User: The target is the Ubiquitin Mut7-C domain-containing protein from Clostridia, and the starting design is a 79-residue minibinder.

Target: MKIGVEVNDFFKRYGSRVGKFELEIEKNTDVLTLLQKLNIPADKVGFVIVNQKKVDNTYIFSDNDSVYITPFATGG

Starting design: HSARERRRRALLRLIEEVAAEEFAGQGVTEAFLQEFRMYGRGFVAMIIRDGDDATKAEVRSSLRQMARQLLRVWKAENQ

Here is the predicted structure of the unmutated complex.
């Protein structure tokens, strides 16, 4: 299934994939798995927005979800 | 010491500049502004804590991206 992803450009300093792109993912992919796939350190993520709603790390993606990932240190 | 605190203050000032720029005329609530400021302060605190060498331009750009996405969420919730 396919999702749209935008990763805050700040993450490029960690070697993460950044910017706006489409991504093919497997069914039952959750936020934590996506972060690993994009080489995004989870402890540097502030919030994740899916279809204009903040979600937690257990959210499982649906086809055509629009995803935004932003930095913010909350202490994990 | 003085240089670190001066940098921290300079980066914190960007939060207000971005809020003014991105939220002008949008009719956002004080609660929304406080939420953005909280996330912005956490972001700056992380940069300072980690000794990150991000420039003002890089921090401003990241704050703008954050502001725009938070505004989209707010609009979806408040129509």
């Amino acid at each position: 299934m396919k999702i749209g992803v935008e990763v805050n450009d700040f993450f490029k300093r960690y070697g993460s994939r950044v910017g706006k792109f489409e991504l093919e993912i497997e069914k039952n992919t959750d936020v934590l798995t996506l972060l690993q796939k994009l080489n995004i350190p989870a402890d540097k993520v502030g919030f994740v927005i899916v279809n204009q709603k903040k979600v937690d790390n257990t959210y499982i993606f649906s086809d055509n979800d629009s995803v935004y990932i932003t930095p913010f240190a909350t202490g994990g | 010491h003085s240089a670190r605190e001066r940098r921290r203050r300079a980066l914190l000032r960007l939060i207000e500049e971005v809020a003014a720029e991105e939220f002008a005329g949008q009719g956002v609530t004080e609660a929304f502004l406080q939420e953005f400021r909280m996330y912005g302060r956490g972001f700056v605190a992380m940069i300072i804590r980690d000794g990150d060498d991000a420039t003002k331009a890089e921090v401003r750009s990241s704050l703008r991206q954050m502001a725009r996405q938070l505004l989209r969420v707010w609009k979806a919730e408040n129509q």

How does the design sit on the target?

Model: The structures and binding effects here all come from computation, not experiment. The binder uses its second and third helices. Its Phe43, Met46 and Ile47 gather around the target's Phe10, while its Tyr39, Met66 and Leu70 cover the target's Phe47. Binder Val73 rests against target Ile49 and Gln52.

Polar contacts surround this hydrophobic patch. The binder's Ser62 and Gln65 hydrogen-bond to the target around Asn8 and Asp9, and acidic binder residues form salt bridges with the target's Arg13, Lys44 and Lys54.

User: What happens in the first trial, with aspartate in place of the binder's Tyr39?

Model: Predicted binding is about the same, so the starting design stays. Tyrosine touches the target's Phe47 and Phe72 and hydrogen-bonds to its Lys54. Aspartate keeps only Phe47, and binder Gln69 loses a hydrogen bond to target Glu6. The tyrosine's extra contacts seem to bring little net benefit.

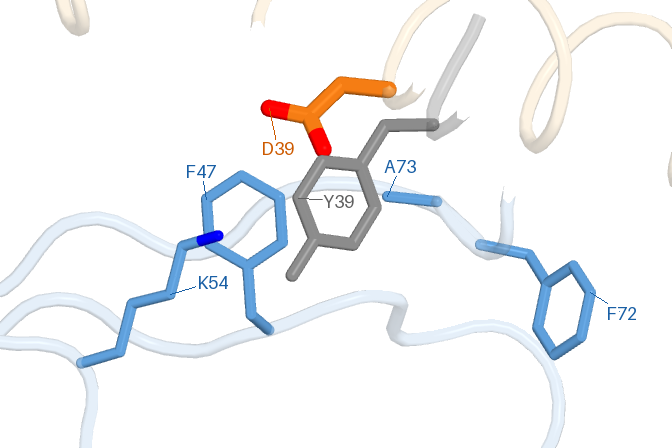
Aspartate (orange) in place of Tyr39 (gray), with target Phe47, Lys54, Phe72 and Ala73 in blue. Here and below, any dashes link polar atoms that lie close in one sampled model; the text goes by what most predictions agree on, which may be fewer bonds.

User: And threonine in place of Met38?

Model: It is predicted to bind about as tightly and is not kept. Neither side chain has a steady contact with the target from this spot on helix 2. Binder Gln65 stops resting against target Asn8, at no apparent cost.

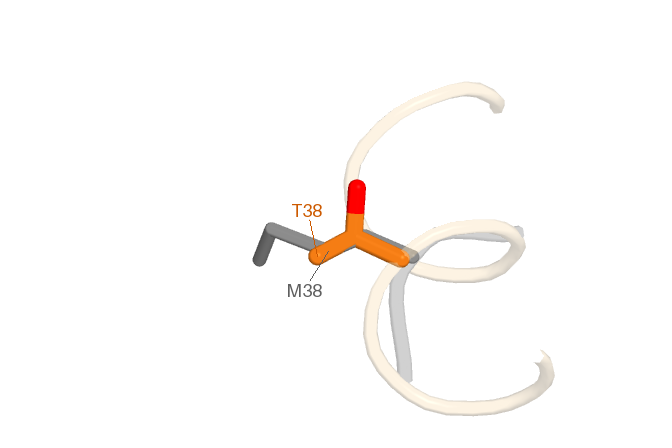
Threonine in place of Met38, with no target residue near enough to draw.

User: What about phenylalanine in place of Tyr39?

Model: The prediction hardly moves, and tyrosine stays. Without the hydroxyl, the hydrogen bond to target Lys54 disappears, though the ring lies against that lysine and the target's Phe47 and Ala73. This again suggests the bond is dispensable.

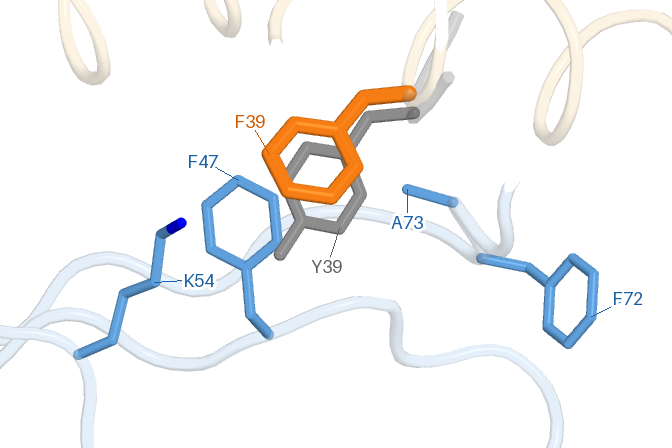
Phenylalanine in place of Tyr39, near target Phe47, Lys54, Phe72 and Ala73.

User: How does proline in place of Gln69 fare?

Model: This variant is predicted to bind more tightly and becomes the best design so far. Glutamine hydrogen-bonds to the target's Glu6 and leans on its Tyr68, while proline keeps only the Tyr68 contact. Proline can sit well against an aromatic ring, but it usually strains a helix, and this position is in helix 3. The contacts do not explain the gain.

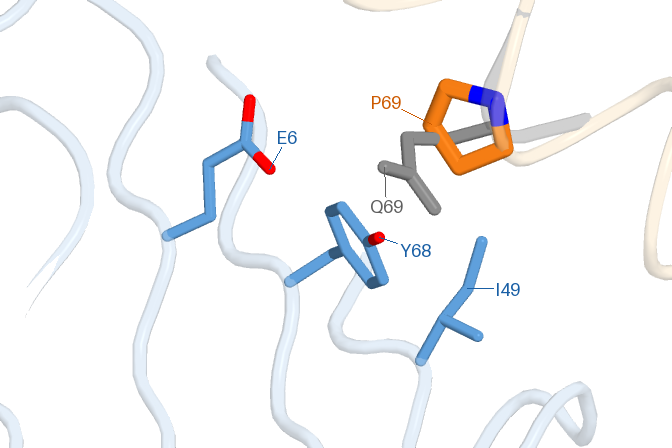
Proline in place of Gln69, with target Glu6, Ile49 and Tyr68.

User: With Pro69 present, what does aspartate in place of Tyr39 do?

Model: Now the design is predicted to bind more tightly, and Asp39 is carried forward. Here tyrosine touches the target's Phe47, Lys54, Ala73 and Thr74, with a hydrogen bond to the lysine. Aspartate touches just Phe47 and Ala73, which offers no clear reason for the gain. The same swap is neutral in the starting design, so its effect appears to depend on the surrounding sequence.

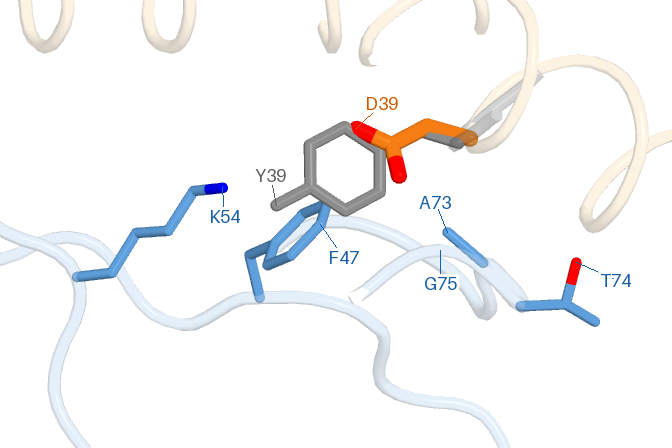
Aspartate in place of Tyr39, among target Phe47, Lys54, Ala73, Thr74 and Gly75.

User: What comes of valine in place of Asp52?

Model: The binder is predicted to bind more weakly, so the swap is dropped. Asp52, in the loop between helices 2 and 3, forms a salt bridge with target Arg13. Valine touches the target's Arg13 and Phe10 but offers no polar group. Binder Asp53 also loses its bridge to that arginine, and binder Ser62 its contact with Phe10. Leaving the arginine with less polar support may be the cost in this design.

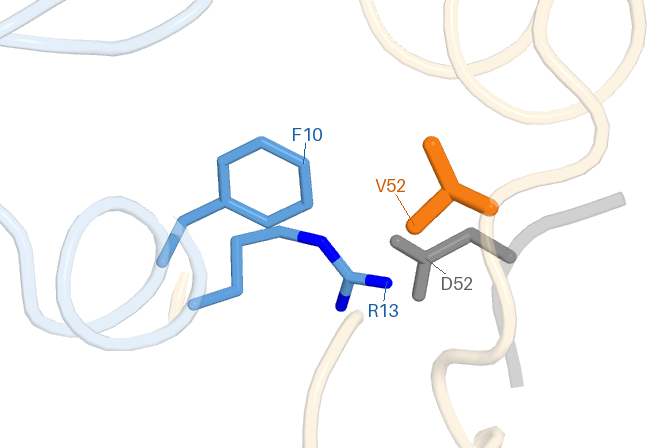
Valine in place of Asp52, beside target Phe10 and Arg13.

User: And valine in place of Arg72?

Model: That design is predicted to bind far more weakly, and arginine stays. From helix 3, Arg72 hydrogen-bonds to target Tyr68, whereas valine touches target Gln52. Binder Asp39 also parts from target Ala73, and binder Ser62 from target Phe10. Valine suits helices poorly, so the cause may go beyond the missing hydrogen bond.

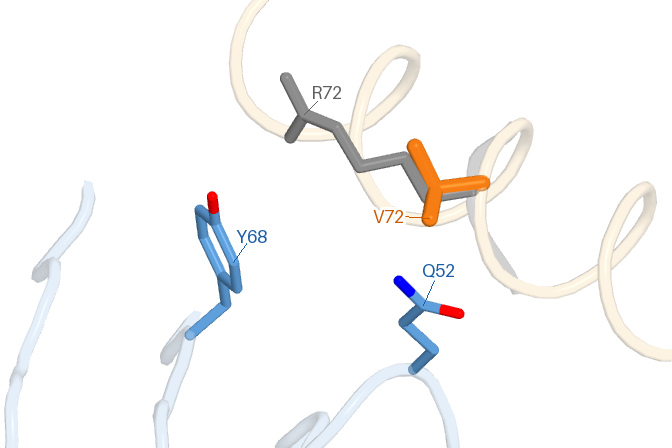
Valine in place of Arg72, with target Gln52 and Tyr68.

User: What if asparagine in place of Gln65 comes with isoleucine in place of Ala76?

Model: With both, the design is predicted to bind far more weakly, and neither is kept. Beforehand, Gln65 lies against the target's Asn8 and Asp9 and hydrogen-bonds to the aspartate's side chain and backbone, while Ala76 only grazes target Gln52. The variant cannot be placed reliably on the target. Asparagine may be too short for those bonds, but either swap could be responsible.

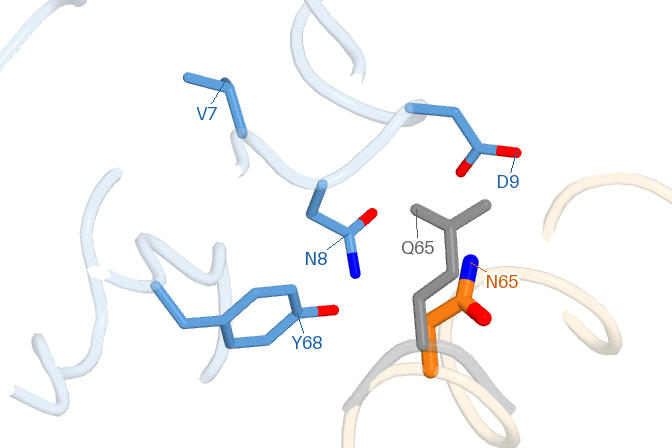
Asparagine in place of Gln65, with target Val7, Asn8, Asp9 and Tyr68.

User: How about serine in place of Asp52?

Model: Predicted binding is essentially unchanged, so aspartate stays. Serine trades the salt bridge with target Arg13 for a hydrogen bond, and binder Ser62 loses touch with target Phe10. Set beside the valine result, this suggests that a neutral polar partner for the arginine is enough here.

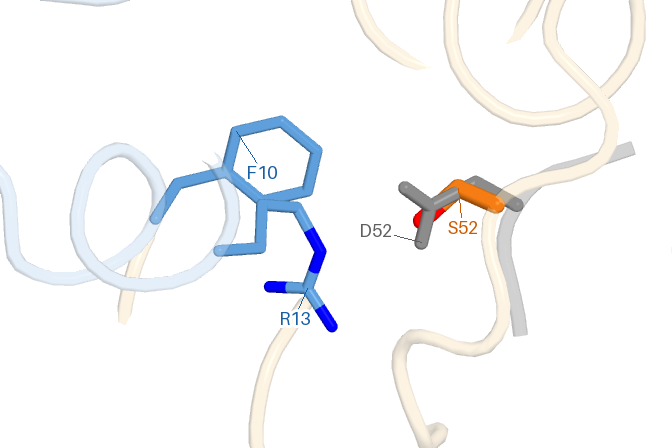
Serine in place of Asp52, beside target Phe10 and Arg13.

User: What does tryptophan in place of Met46 do?

Model: It gives a design predicted to bind more weakly, which is set aside. Methionine reaches from helix 2 to both Phe10 and Phe72 of the target, but tryptophan meets only Phe72. Binder Asp53 loses its bridge to target Arg13, although binder Arg49 no longer sits near the like charge of target Lys44. A flexible chain probably fits between the phenylalanines better than a broad, rigid ring.

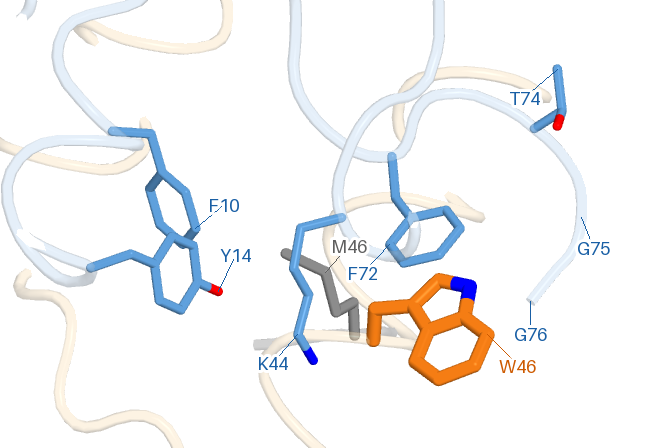
Tryptophan in place of Met46, with target Phe10, Tyr14, Lys44, Phe72 and Thr74.

User: And lysine in place of Glu35?

Model: No real change in binding is predicted, and glutamate remains. A salt bridge with target Lys54 gives way to neighboring positive charges. Since even this reversal is tolerated, the pair probably contributes little, perhaps because water screens it.

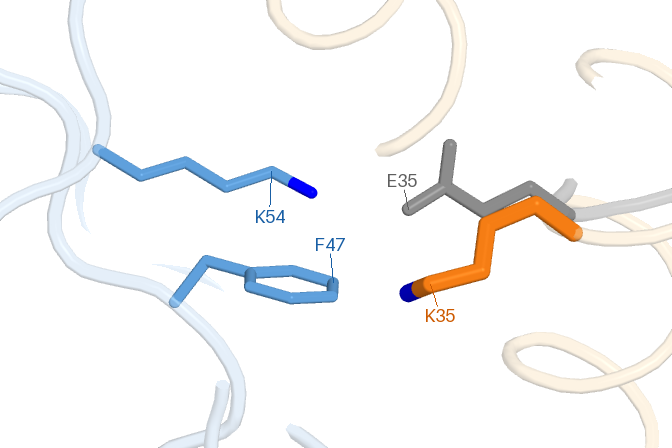
Lysine in place of Glu35, near target Phe47 and Lys54.

User: What about valine in place of Met46?

Model: This one is predicted to bind far more weakly, so methionine stays. Like tryptophan, valine keeps target Phe72 and loses target Phe10. With both a larger and a smaller side chain faring worse, the likely requirement is the reach and flexibility to touch both rings.

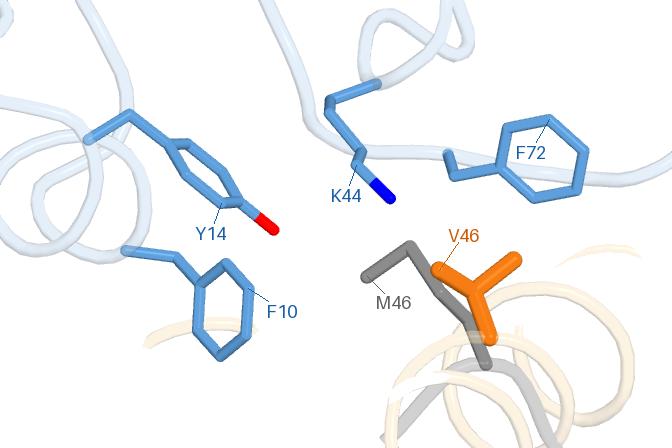
Valine in place of Met46, with target Phe10, Tyr14, Lys44 and Phe72.

User: How does a trial with lysine in place of Ser61 and glutamate in place of Arg72 turn out?

Model: The result is predicted to bind more tightly, and both swaps enter the best design so far. Ser61 has no steady target contact, whereas lysine lies along target Asp9 and forms a salt bridge with it. Glu72 gives up the hydrogen bond to target Tyr68 and just brushes target Gln52. Binder Asp53 and Glu58 lose their bridges to target Arg13, and binder Ile47 eases away from target Phe10. The new salt bridge is a plausible source of the gain, but neither swap is tested alone.

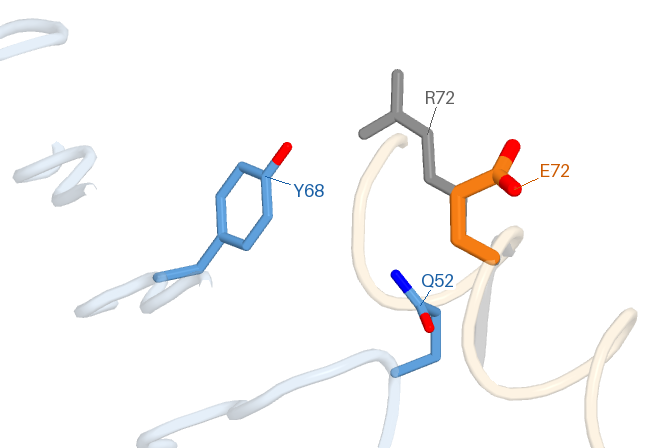
Glutamate in place of Arg72, with target Gln52 and Tyr68.

User: And serine in place of Gly42?

Model: The design is predicted to bind much as before, and glycine is retained. Glycine skims the target's Phe72, Ala73 and Thr74, while serine settles against Phe72 and Ala73. Binder Ile47 and Asp52 also gain contact with target Phe10, so added contact need not improve predicted binding.

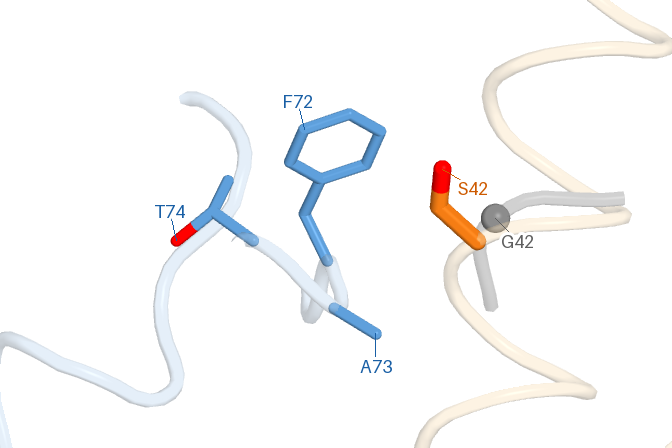
Serine in place of Gly42, near target Phe72, Ala73 and Thr74.

User: What happens with leucine in place of Ala3, leucine in place of Ile47, glutamate in place of Asp50 and valine in place of Asp52?

Model: Together they yield a design predicted to bind more tightly, and all four are carried forward. Leu47 sits against target Phe10, which isoleucine only grazes. Glu50 preserves the salt bridge to target Lys44, and position 3, in helix 1, has no steady target contact either way. Val52 gives up the bridge to target Arg13 and lightly touches that residue and Phe10.

Better cover of Phe10 may help, but the credit cannot be assigned. Val52 alone is unfavorable in an earlier design, so it may simply be tolerated here.

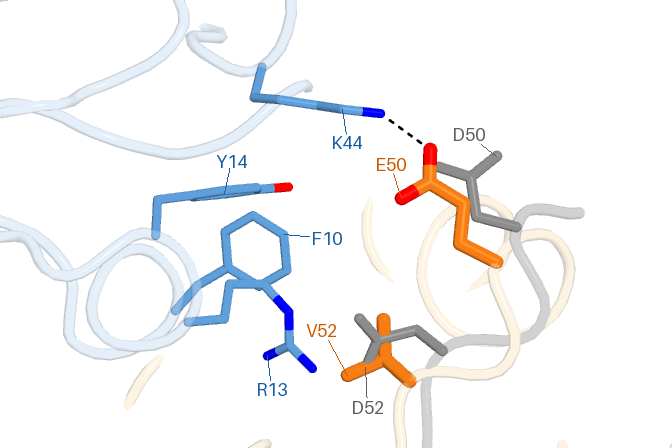
Valine in place of Asp52 and glutamate in place of Asp50, with target Phe10, Arg13, Tyr14 and Lys44.

User: What about tyrosine back in place of Asp39?

Model: The reversion is predicted to bind more weakly, so Asp39 stays. Aspartate touches the target's Phe47 and Ala73, while tyrosine touches its Phe47 and Phe72 and regains the hydrogen bond to its Lys54. Meanwhile binder Leu70 loses target Ile49, so the ring may disturb how helix 3 sits in this design.

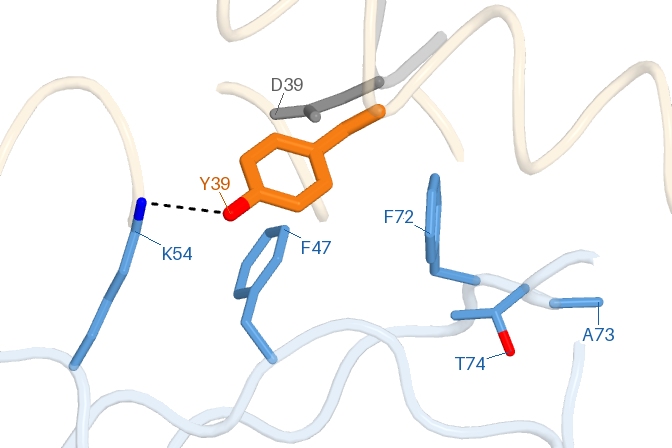
Tyrosine in place of Asp39, among target Phe47, Lys54, Phe72, Ala73 and Thr74.

User: And glutamine in place of Ser62, lysine in place of Gln65, tyrosine in place of Pro69 and aspartate in place of Glu72?

Model: This combination is predicted to bind far more weakly and is discarded. Before these helix 3 swaps, Ser62 hydrogen-bonds to target Asn8 and Gln65 to target Asp9. Pro69 rests on target Ile49 and Tyr68, and Glu72 brushes target Gln52. Afterward, no dependable bound arrangement emerges. Both trials that alter Gln65 end this way, which points to its importance without isolating it.

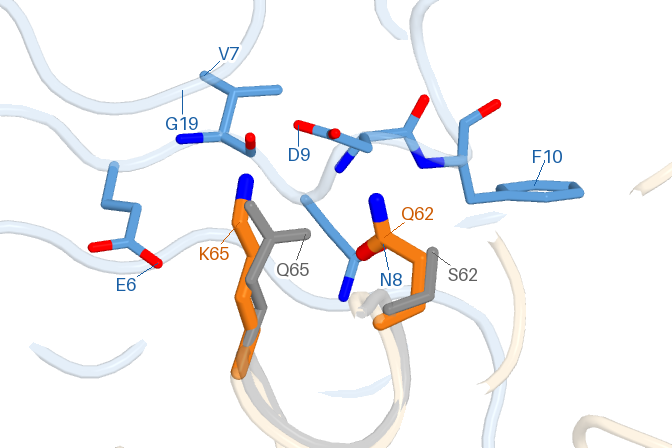
Lysine in place of Gln65 and glutamine in place of Ser62, laid onto the earlier design's pose near target Glu6, Val7, Asn8, Asp9 and Phe10.

User: How does leucine in place of Val73 do?

Model: With leucine, the binder is predicted to bind more weakly, and valine is kept. Valine fits against the target's Ile49 and Gln52, whereas leucine meets its Gln52, Lys53 and Lys54. Binder Ala76 gains contact with target Gln52, but binder Pro69 and Leu70 both lose target Ile49. The longer side chain may lift the helix off that hydrophobic spot.

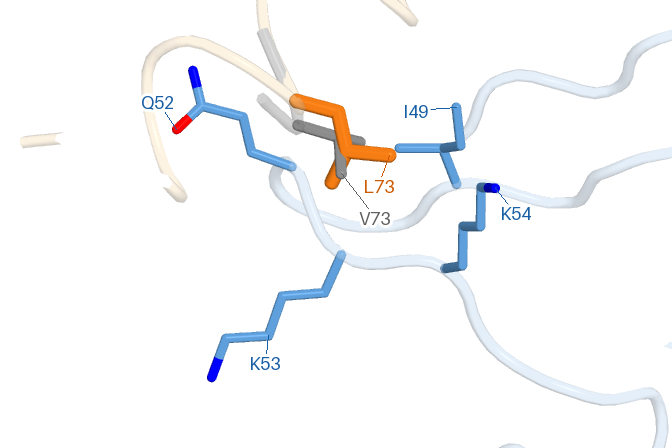
Leucine in place of Val73, with target Ile49, Gln52, Lys53 and Lys54.

User: And lysine in place of Leu47?

Model: It is predicted to bind far more weakly, so leucine stays. Leu47 covers target Phe10, while the lysine variant has no trustworthy placement from which to read contacts. Putting a charge against that nonpolar ring is a likely cause.

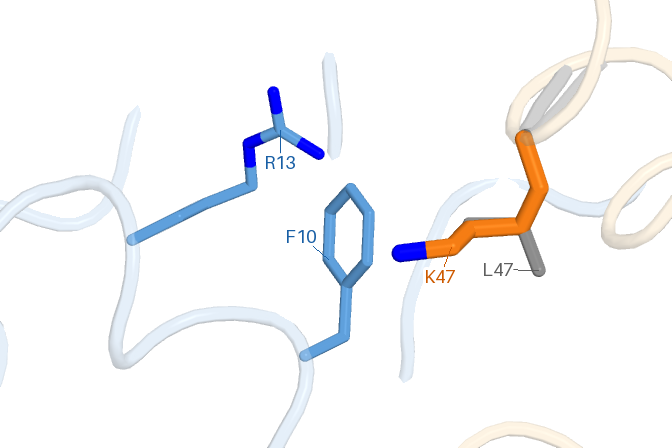
Lysine in place of Leu47, near target Phe10 and Arg13.

User: Which design is best overall?

Model: It is the one carrying Leu3, Asp39, Leu47, Glu50, Val52, Lys61, Pro69 and Glu72. It is predicted to bind far more tightly than the starting design, and its interface is modelled with confidence.

Final design: HSLRERRRRALLRLIEEVAAEEFAGQGVTEAFLQEFRMDGRGFVAMLIREGVDATKAEVRKSLRQMARPLLEVWKAENQ

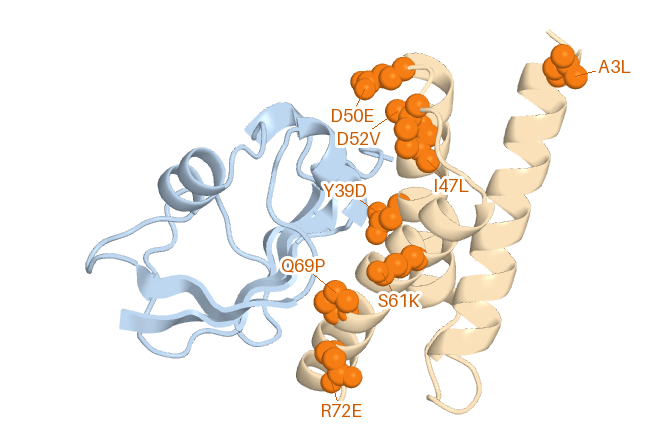
The whole final complex, with the target pale blue, the binder pale orange and side chains that differ from the start as orange spheres.

User: What does this target want from a binder?

Model: The predictions favor a closely fitted hydrophobic center. On helix 2, the binder's Phe43, flexible Met46 and Leu47 surround target Phe10, with the methionine also reaching target Phe72. On helix 3, Met66 meets target Pro71, Leu70 covers target Phe47 and Ile49, and compact Pro69 and Val73 close around that isoleucine.

Around the center, they favor hydrogen bonds from binder Ser62 and Gln65 to target Asn8 and Asp9, and aspartate over tyrosine at binder position 39 once Pro69 is present. The best design also pairs its Lys61 with target Asp9 and its Glu50 with target Lys44, though neither pairing is tested alone. Polar bonds to target Lys54 appear optional.

On the binder, the predictions argue against lysine at 47, tryptophan or valine at 46, valine at 72 and leucine at 73. They also suggest caution with any set of swaps that disturbs the hydrogen bonds of Gln65.